Nanobody substitutions against a Methanocorpusculaceae thioesterase domain-containing protein

Target sequence: MHSYVEKIASVGAQANPTFQTLGIEPVSWGGGKAVLKMNVTPAIHNGSGFMQGGFYVILADEAIALAIFAELDAESGAATISETTNFFRGVNEGVIYGVAHVVRKGRRIVFAEGEVRKGSPDGELLSKTIVSYTMTKA

Starting nanobody (VHH) sequence: QVQLVESGGGLVRTGGSLRLSCAASGSISRLNVFKWYRQAPGLQREWIATIFSKGYTDYASSVEGRFTGSRENEETVYLYLNNLEPEDTAVYYCEVQDVKTGESYWGQGTQVTVSS

Predicted starting complex, target first:
Amino acid sequence: MHSYVEKIASVGAQANPTFQTLGIEPVSWGGGKAVLKMNVTPAIHNGSGFMQGGFYVILADEAIALAIFAELDAESGAATISETTNFFRGVNEGVIYGVAHVVRKGRRIVFAEGEVRKGSPDGELLSKTIVSYTMTKA
Amino acid sequence: QVQLVESGGGLVRTGGSLRLSCAASGSISRLNVFKWYRQAPGLQREWIATIFSKGYTDYASSVEGRFTGSRENEETVYLYLNNLEPEDTAVYYCEVQDVKTGESYWGQGTQVTVSS
């Protein structure tokens, strides 16, 4: 079990400074999947009163990382090779969910996807992020 | 090998309170995570709370401020349901995940009915 996952199971959002800063809460993880929850507040709005695009990416990225690390048997590092996000809809308030799953886990390369959805983990699709990661030794 | 039993459900009036319990029997690791769910008739099962191994608790927006989860020990958690409304009527389930093994165990559920 990866030590990050052990921390998440022990103390939830306290395990990750970014979770603390943005109010991200871990909902579920395991089986190559993860779900995070976050509230949209004025503090993360852009100049037009909608959530700034970078925060979609952060939420999806953190969900993807948890999905990947929850499948690791040992202390492995991971480094992003590429990360691409398409934005479909704005959001200015309420609860959003980062929903991720591992698409393919090879020996050196992992492909995963994360979505940001409104209201529930199966709610309206707001953005989709596709990543490739290289696995590194710890 | 691990059995999980919910208890404490029942019939209460609007504005009432209940305490649900969830107890694991058998061998479960000290590093575990309990979760509470509910399923109202005709709806999908809804996650409502997570109780982490060290007692930190997170809630779904639908119940935040009214429901409180707490951990008694490695094997037993509670969910305090306050200011209940008819919309809270559901079967309440708990799940425990043994983090070391990755295995999850589910209870049979306990019925909560809130009358007007």

The site on the target spans a helical stretch from Glu6 to Gln14, a strand from Glu25 to Trp29, and nearby residues including Met1, Lys37, Asn39 and Tyr97. The starting nanobody meets it mainly through CDR1 and CDR2. Numbering runs sequentially along each chain and follows no antibody scheme. Every structure and binding outcome here is computed, and nothing has been measured. Each variant is built on and compared with the baseline, the best design up to that point.

Variant 1. Leu31Ala shortens a CDR1 side chain that rests against the target's Met1, Glu6, Ala9 and Ser10. Predicted affinity decreases, and the starting design remains the baseline. The variant has no reliable pose, so its contacts cannot be read, but a methyl group probably covers too little of the helix.

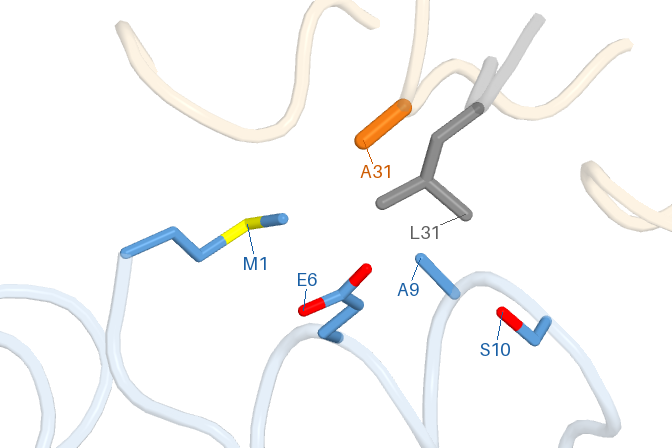
Leu31Ala beside target Met1, Glu6, Ala9 and Ser10, with the old side chain gray, the new one orange and target residues blue. Dashes in these pictures mark polar contacts in a single prediction; some don't hold up in repeat predictions, and the text doesn't count them.

Variant 2. Tyr56Met and Asp58Ser both fall in CDR2, where Tyr56 touches the target's Val11 and Gln14 and Asp58 lies against its Glu25. Predicted binding is greatly improved, and both substitutions enter the baseline. Met56 and Ser58 keep the same partners, but two negative charges no longer face each other. Relief of that repulsion is a plausible reason, although this variant cannot separate the two effects.

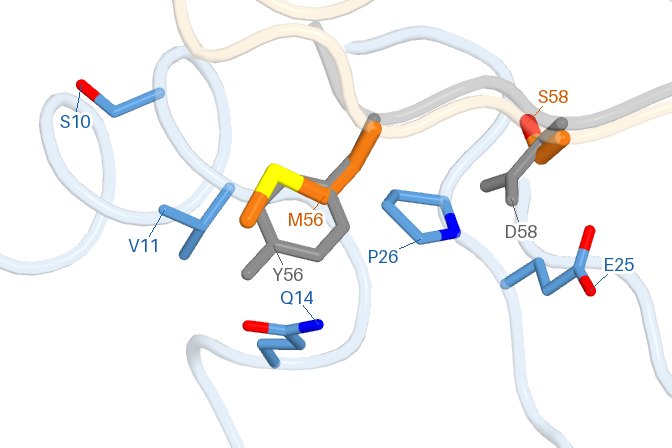
Tyr56Met and Asp58Ser with target Ser10, Val11, Gln14, Glu25 and Pro26.

Variant 3. Leu31Asn in CDR1 is paired with Ser53Arg in CDR2. In this baseline Leu31 contacts target Glu6, and Ser53 makes a backbone-to-backbone hydrogen bond with target Ala9. Predicted affinity decreases sharply, so neither is kept. Arg53 retains that bond and adds packing and a hydrogen bond with target Ser10, while Asn31 only grazes target Met1. Lost hydrophobic cover may outweigh the new contacts, or the arginine may itself fit poorly.

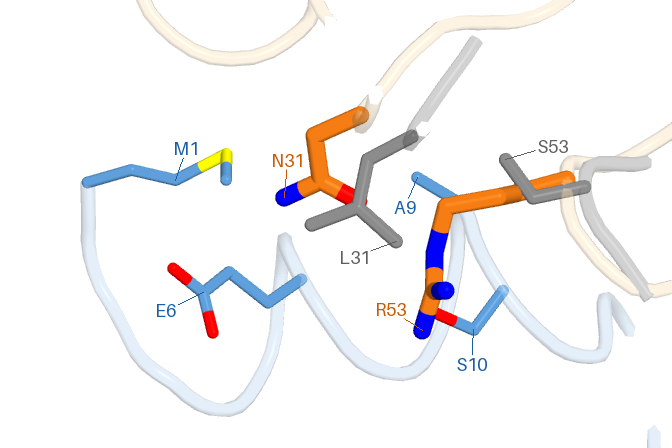
Ser53Arg and Leu31Asn with target Met1, Glu6, Ala9 and Ser10.

Variant 4. Lys35Arg changes a CDR1 residue that hydrogen-bonds to the backbone of target Val27, and Phe52Ser removes a CDR2 ring lying against target Ala9, Gly12, Pro26 and Trp29. Predicted affinity increases, and the pair is carried forward. Arg35 keeps the Val27 bond and also touches target Ser28, while Ser52 bonds to the backbone of target Ser10 and contacts Val11. Elsewhere, the binder's Trp47 reaches target Tyr97, its Thr50 bonds to the Val27 backbone and its Ser58 bonds to Glu25. Removing the ring may let CDR2 settle closer, though the credit belongs to the pair.

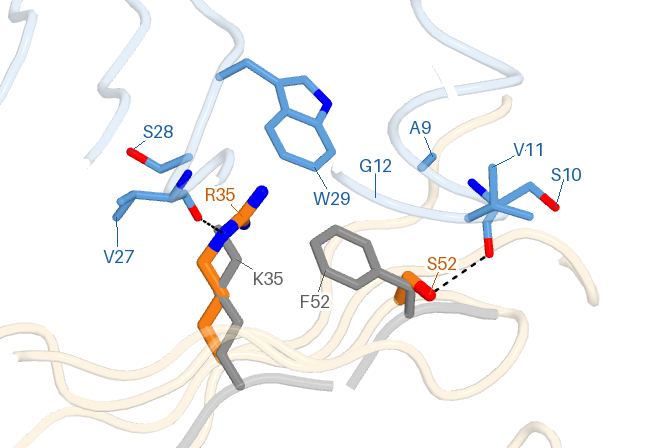
Phe52Ser and Lys35Arg among target Ala9 to Gly12 and Val27 to Trp29.

Variant 5. Ser58Asp restores the original residue where serine now touches and hydrogen-bonds to target Glu25. Predicted binding is strongly reduced, and Ser58 stays. No dependable pose emerges. The likely cause is a carboxylate placed against another carboxylate, which supports the charge explanation for variant 2.

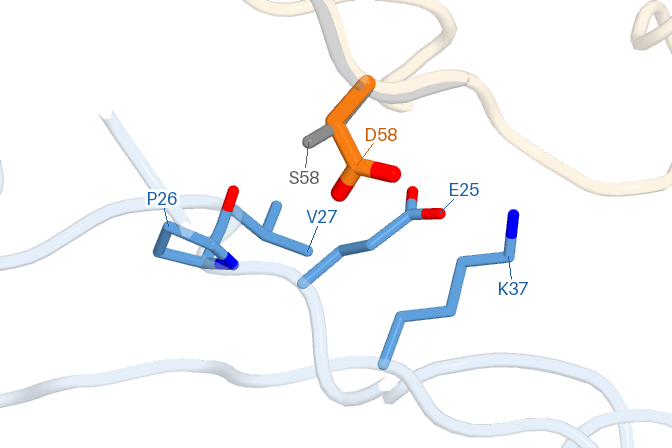
Ser58Asp, overlaid on the baseline pose, with target Glu25, Pro26, Val27 and Lys37.

Variant 6. Leu31Phe and Ser58Val replace the leucine lying on target Glu6, Ala9 and Ser10 and the serine bonded to target Glu25. The result is a large decrease in predicted affinity, and both are dropped. The nanobody shifts: Phe31 touches only Ala9, and Val58 moves to target Val27, Tyr97 and Pro121. The binder's Lys54 loses its packing on target Ser10 and Val11, and its Met56 leaves Gln14. The bulkier ring, the missing hydroxyl or both could displace it.

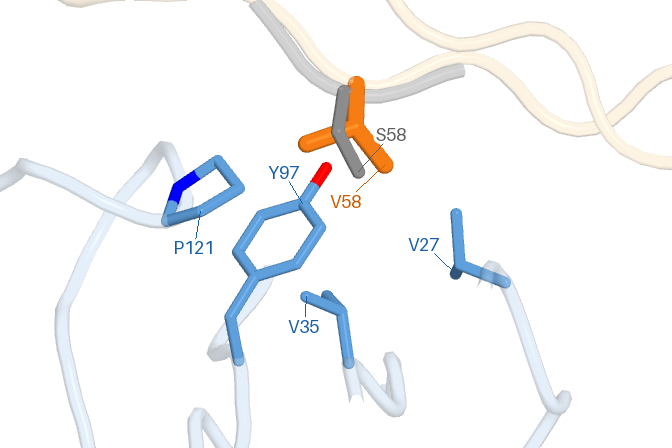
Ser58Val with target Val27, Val35, Tyr97 and Pro121, the baseline binder overlaid on the variant's pose.

Variant 7. Thr57Val swaps a hydroxyl for a methyl at a CDR2 position with no consistent target contact. Predicted binding is improved, and Val57 joins the baseline. It only brushes target Glu25, but in the framework, the binder's Ser61 gains a hydrogen bond to target Asn39 and its Glu64 no longer sits near the like-charged Glu25. The benefit is probably indirect, perhaps a small adjustment in how this segment lies.

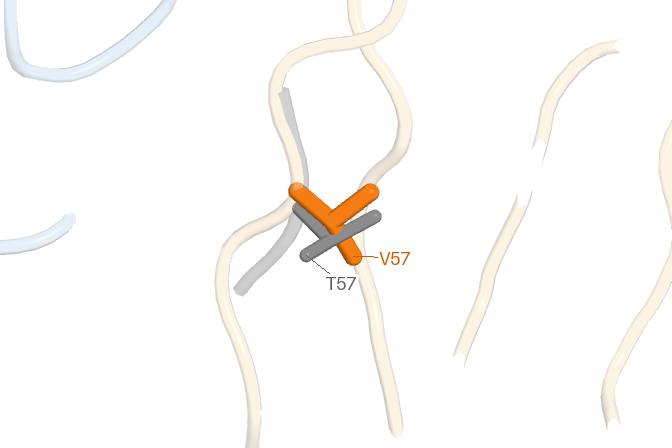
Thr57Val in close-up, with no target residue near enough to be drawn.

Variant 8. Val99Trp enlarges a CDR3 residue that touches target Met1 and Ala9. Predicted affinity decreases steeply, so valine is retained. Trp99 contacts target Met1, Val5 and Trp29 but not Ala9. The indole may be too large to sit where valine does, and reaching other hydrophobic residues does not compensate.

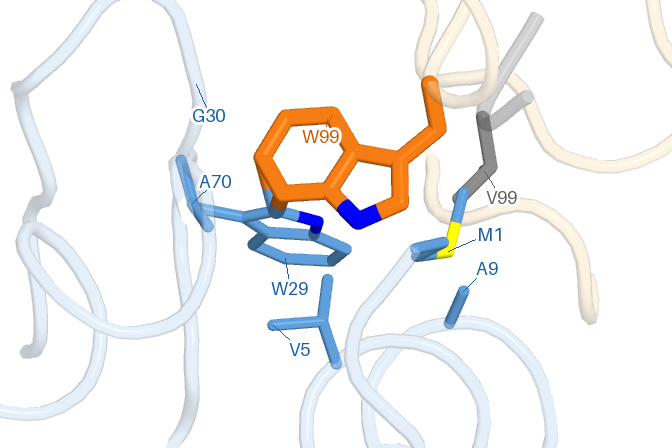
Val99Trp with target Met1, Val5, Ala9, Trp29, Gly30 and Ala70.

Variant 9. Ser53Gly removes the side chain of a residue whose backbone bonds to that of target Ala9. Predicted binding is essentially unchanged, and the baseline keeps serine. Gly53 bonds to the backbones of both Ala9 and Ser10, while the binder's Leu31 loses touch with target Met1. This position seems to work mainly through its main chain.

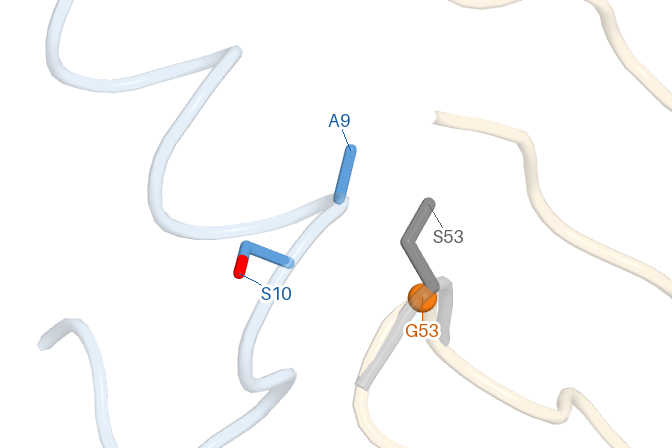
Ser53Gly next to target Ala9 and Ser10.

Variant 10. Arg35Lys reverts the residue that bonds to the target's Val27 backbone and touches its Ser28. Predicted binding is much reduced, and arginine stays. Lys35 still touches Ser28 but lacks the Val27 bond. The binder's Ser58 gains a bond to the target Pro26 backbone, while its Ser61 and Gln97 lose theirs to target Asn39 and the Trp29 backbone. Lysine did reach Val27 in the starting design, so arginine's longer reach and extra donors appear to matter in the present arrangement, beyond charge alone.

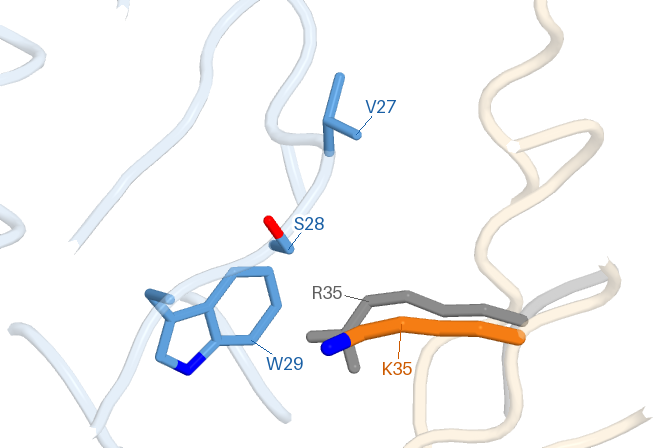
Arg35Lys alongside target Val27, Ser28 and Trp29.

Variant 11. Ser52Met and Gln97Ile alter two hydrogen-bonding residues: Ser52 bonds to the target's Ser10 backbone and touches Val11, and Gln97 in CDR3 bonds to its Trp29 backbone. Predicted affinity decreases greatly, and neither is adopted. Met52 lies against target Gly12, Pro26 and Trp29, much as phenylalanine did, and Ile97 makes no lasting contact. Nonpolar packing apparently cannot replace the two bonds, though the share of each is unknown.

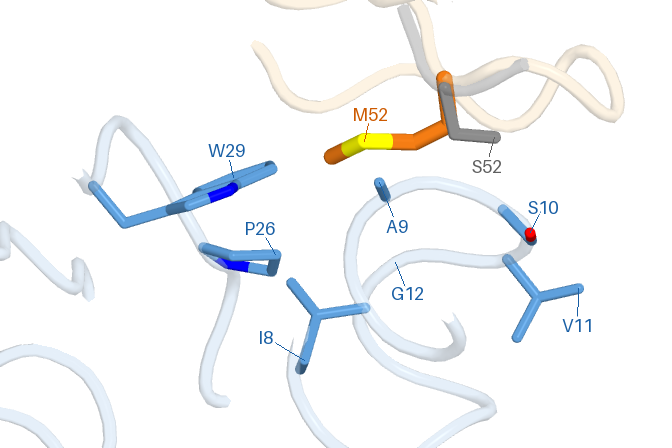
Ser52Met with target Ile8 to Gly12, Pro26 and Trp29.

Variant 12. Thr50Asp and Tyr59Val are both in CDR2. Thr50 bonds to the target's Val27 backbone, and the backbone of Tyr59 bonds to its Lys37. A large decrease in predicted affinity follows, and the baseline stands. The complex cannot be placed with confidence. Aspartate would put a charge against the strand without threonine's hydrogen-bond donor, but valine may also contribute.

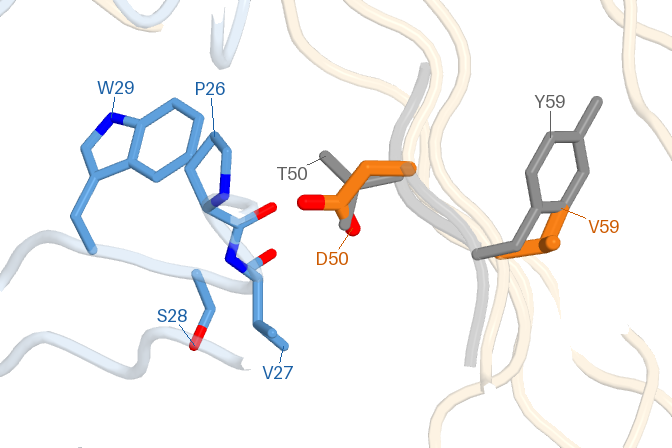
Thr50Asp and Tyr59Val, overlaid on the baseline pose, with target Pro26 to Trp29.

Variant 13. Ser52Pro and Tyr59Ile replace the serine that contacts target Ser10 and Val11 and the tyrosine whose backbone meets target Lys37. Predicted binding is reduced, and both are discarded. Ile59 preserves the backbone bond. Pro52 touches target Val11 and Gly12 but cannot donate a hydrogen bond. The binder's Lys54 stops packing against target Ser10 and Val11, and its Met56 leaves Val11. This suggests proline disturbs the loop, although it is not tested alone.

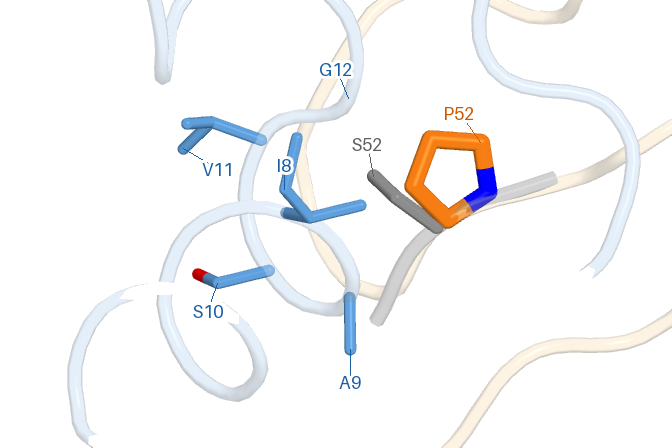
Ser52Pro beside target Ile8 to Gly12.

Variant 14. Ser53Thr adds a methyl to the residue whose backbone pairs with target Ala9. Predicted affinity decreases, so serine remains. The backbone bond survives and the binder's Gln44 gains contact with target Asp122, but its Leu31 loses target Met1, Ala9 and Ser10. Since glycine is tolerated, the branched side chain may be nudging CDR1 off the helix.

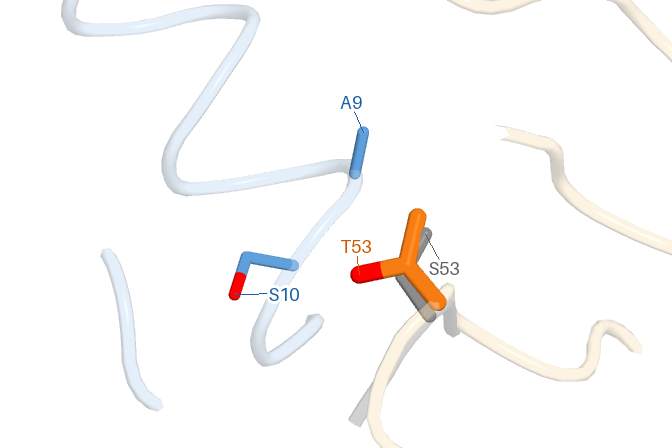
Ser53Thr next to target Ala9 and Ser10.

Variant 15. Asn32Arg changes a CDR1 residue that grazes target Ala9, and Thr50Ile replaces the threonine bonded to the target's Val27 backbone. Predicted binding is heavily reduced, and neither is kept. Arg32 finds no stable partner, and Ile50 touches target Trp29 without the hydrogen bond. Contacts from the binder's Leu31 to target Ser10, Ser61 to Asn39 and Glu64 to Lys37, a salt bridge, also disappear. Losing the hydroxyl may loosen the fit, though arginine's role is unresolved.

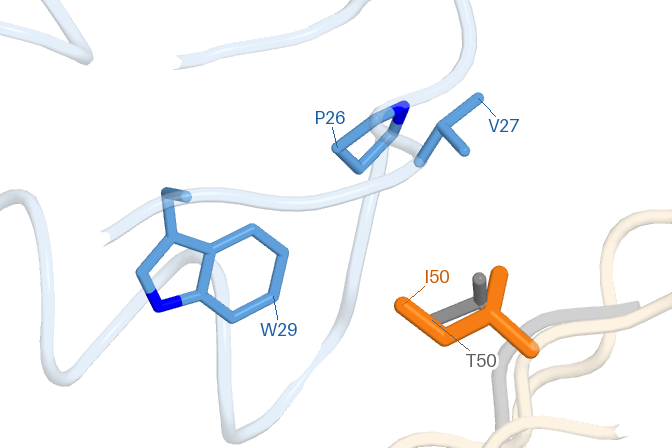
Thr50Ile with target Pro26, Val27 and Trp29.

The best design is variant 7, which carries Lys35Arg, Phe52Ser, Tyr56Met, Thr57Val and Asp58Ser. Its interface is confidently modelled, and its predicted binding is greatly improved over the start.

Final sequence: QVQLVESGGGLVRTGGSLRLSCAASGSISRLNVFRWYRQAPGLQREWIATISSKGMVSYASSVEGRFTGSRENEETVYLYLNNLEPEDTAVYYCEVQDVKTGESYWGQGTQVTVSS

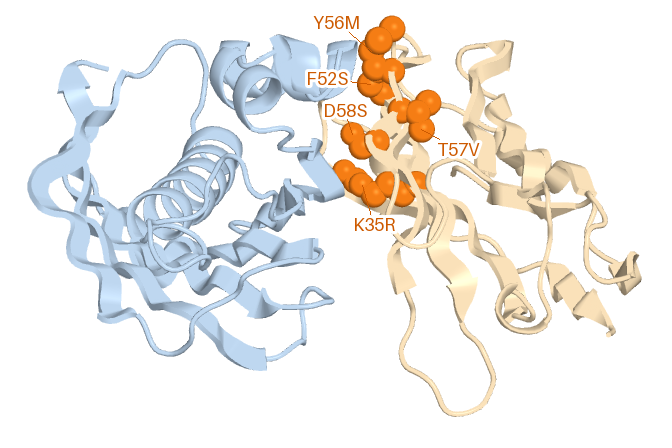
The final complex, with the target pale blue, the binder pale orange and side chains that differ from the start as orange spheres.

Against this target, the predictions favor hydrogen bonds to exposed backbone, supported by moderate-sized hydrophobic side chains. On the target's helical stretch, they favor binder Leu31 and Val99 over Ala9 and Met1, serine or glycine at binder position 53, and backbone pairing by positions 53 and 54. Along the target's strand, they favor arginine at binder position 35 and a small neutral donor at 58, facing Glu25. Binder Val57 seems to help indirectly, and the framework's Ser61 and Glu64 meet target Asn39 and Lys37. The binder's hydrogen-bonding Thr50, Ser52 and Gln97, and its Met56 on target Val11 and Gln14, belong to the preferred design but are only tested in pairs. The predictions argue against an acid at binder position 58, alanine at 31, lysine at 35 in this arrangement, threonine at 53, tryptophan at 99 and, less certainly, trading backbone-directed hydrogen bonds for nonpolar contact.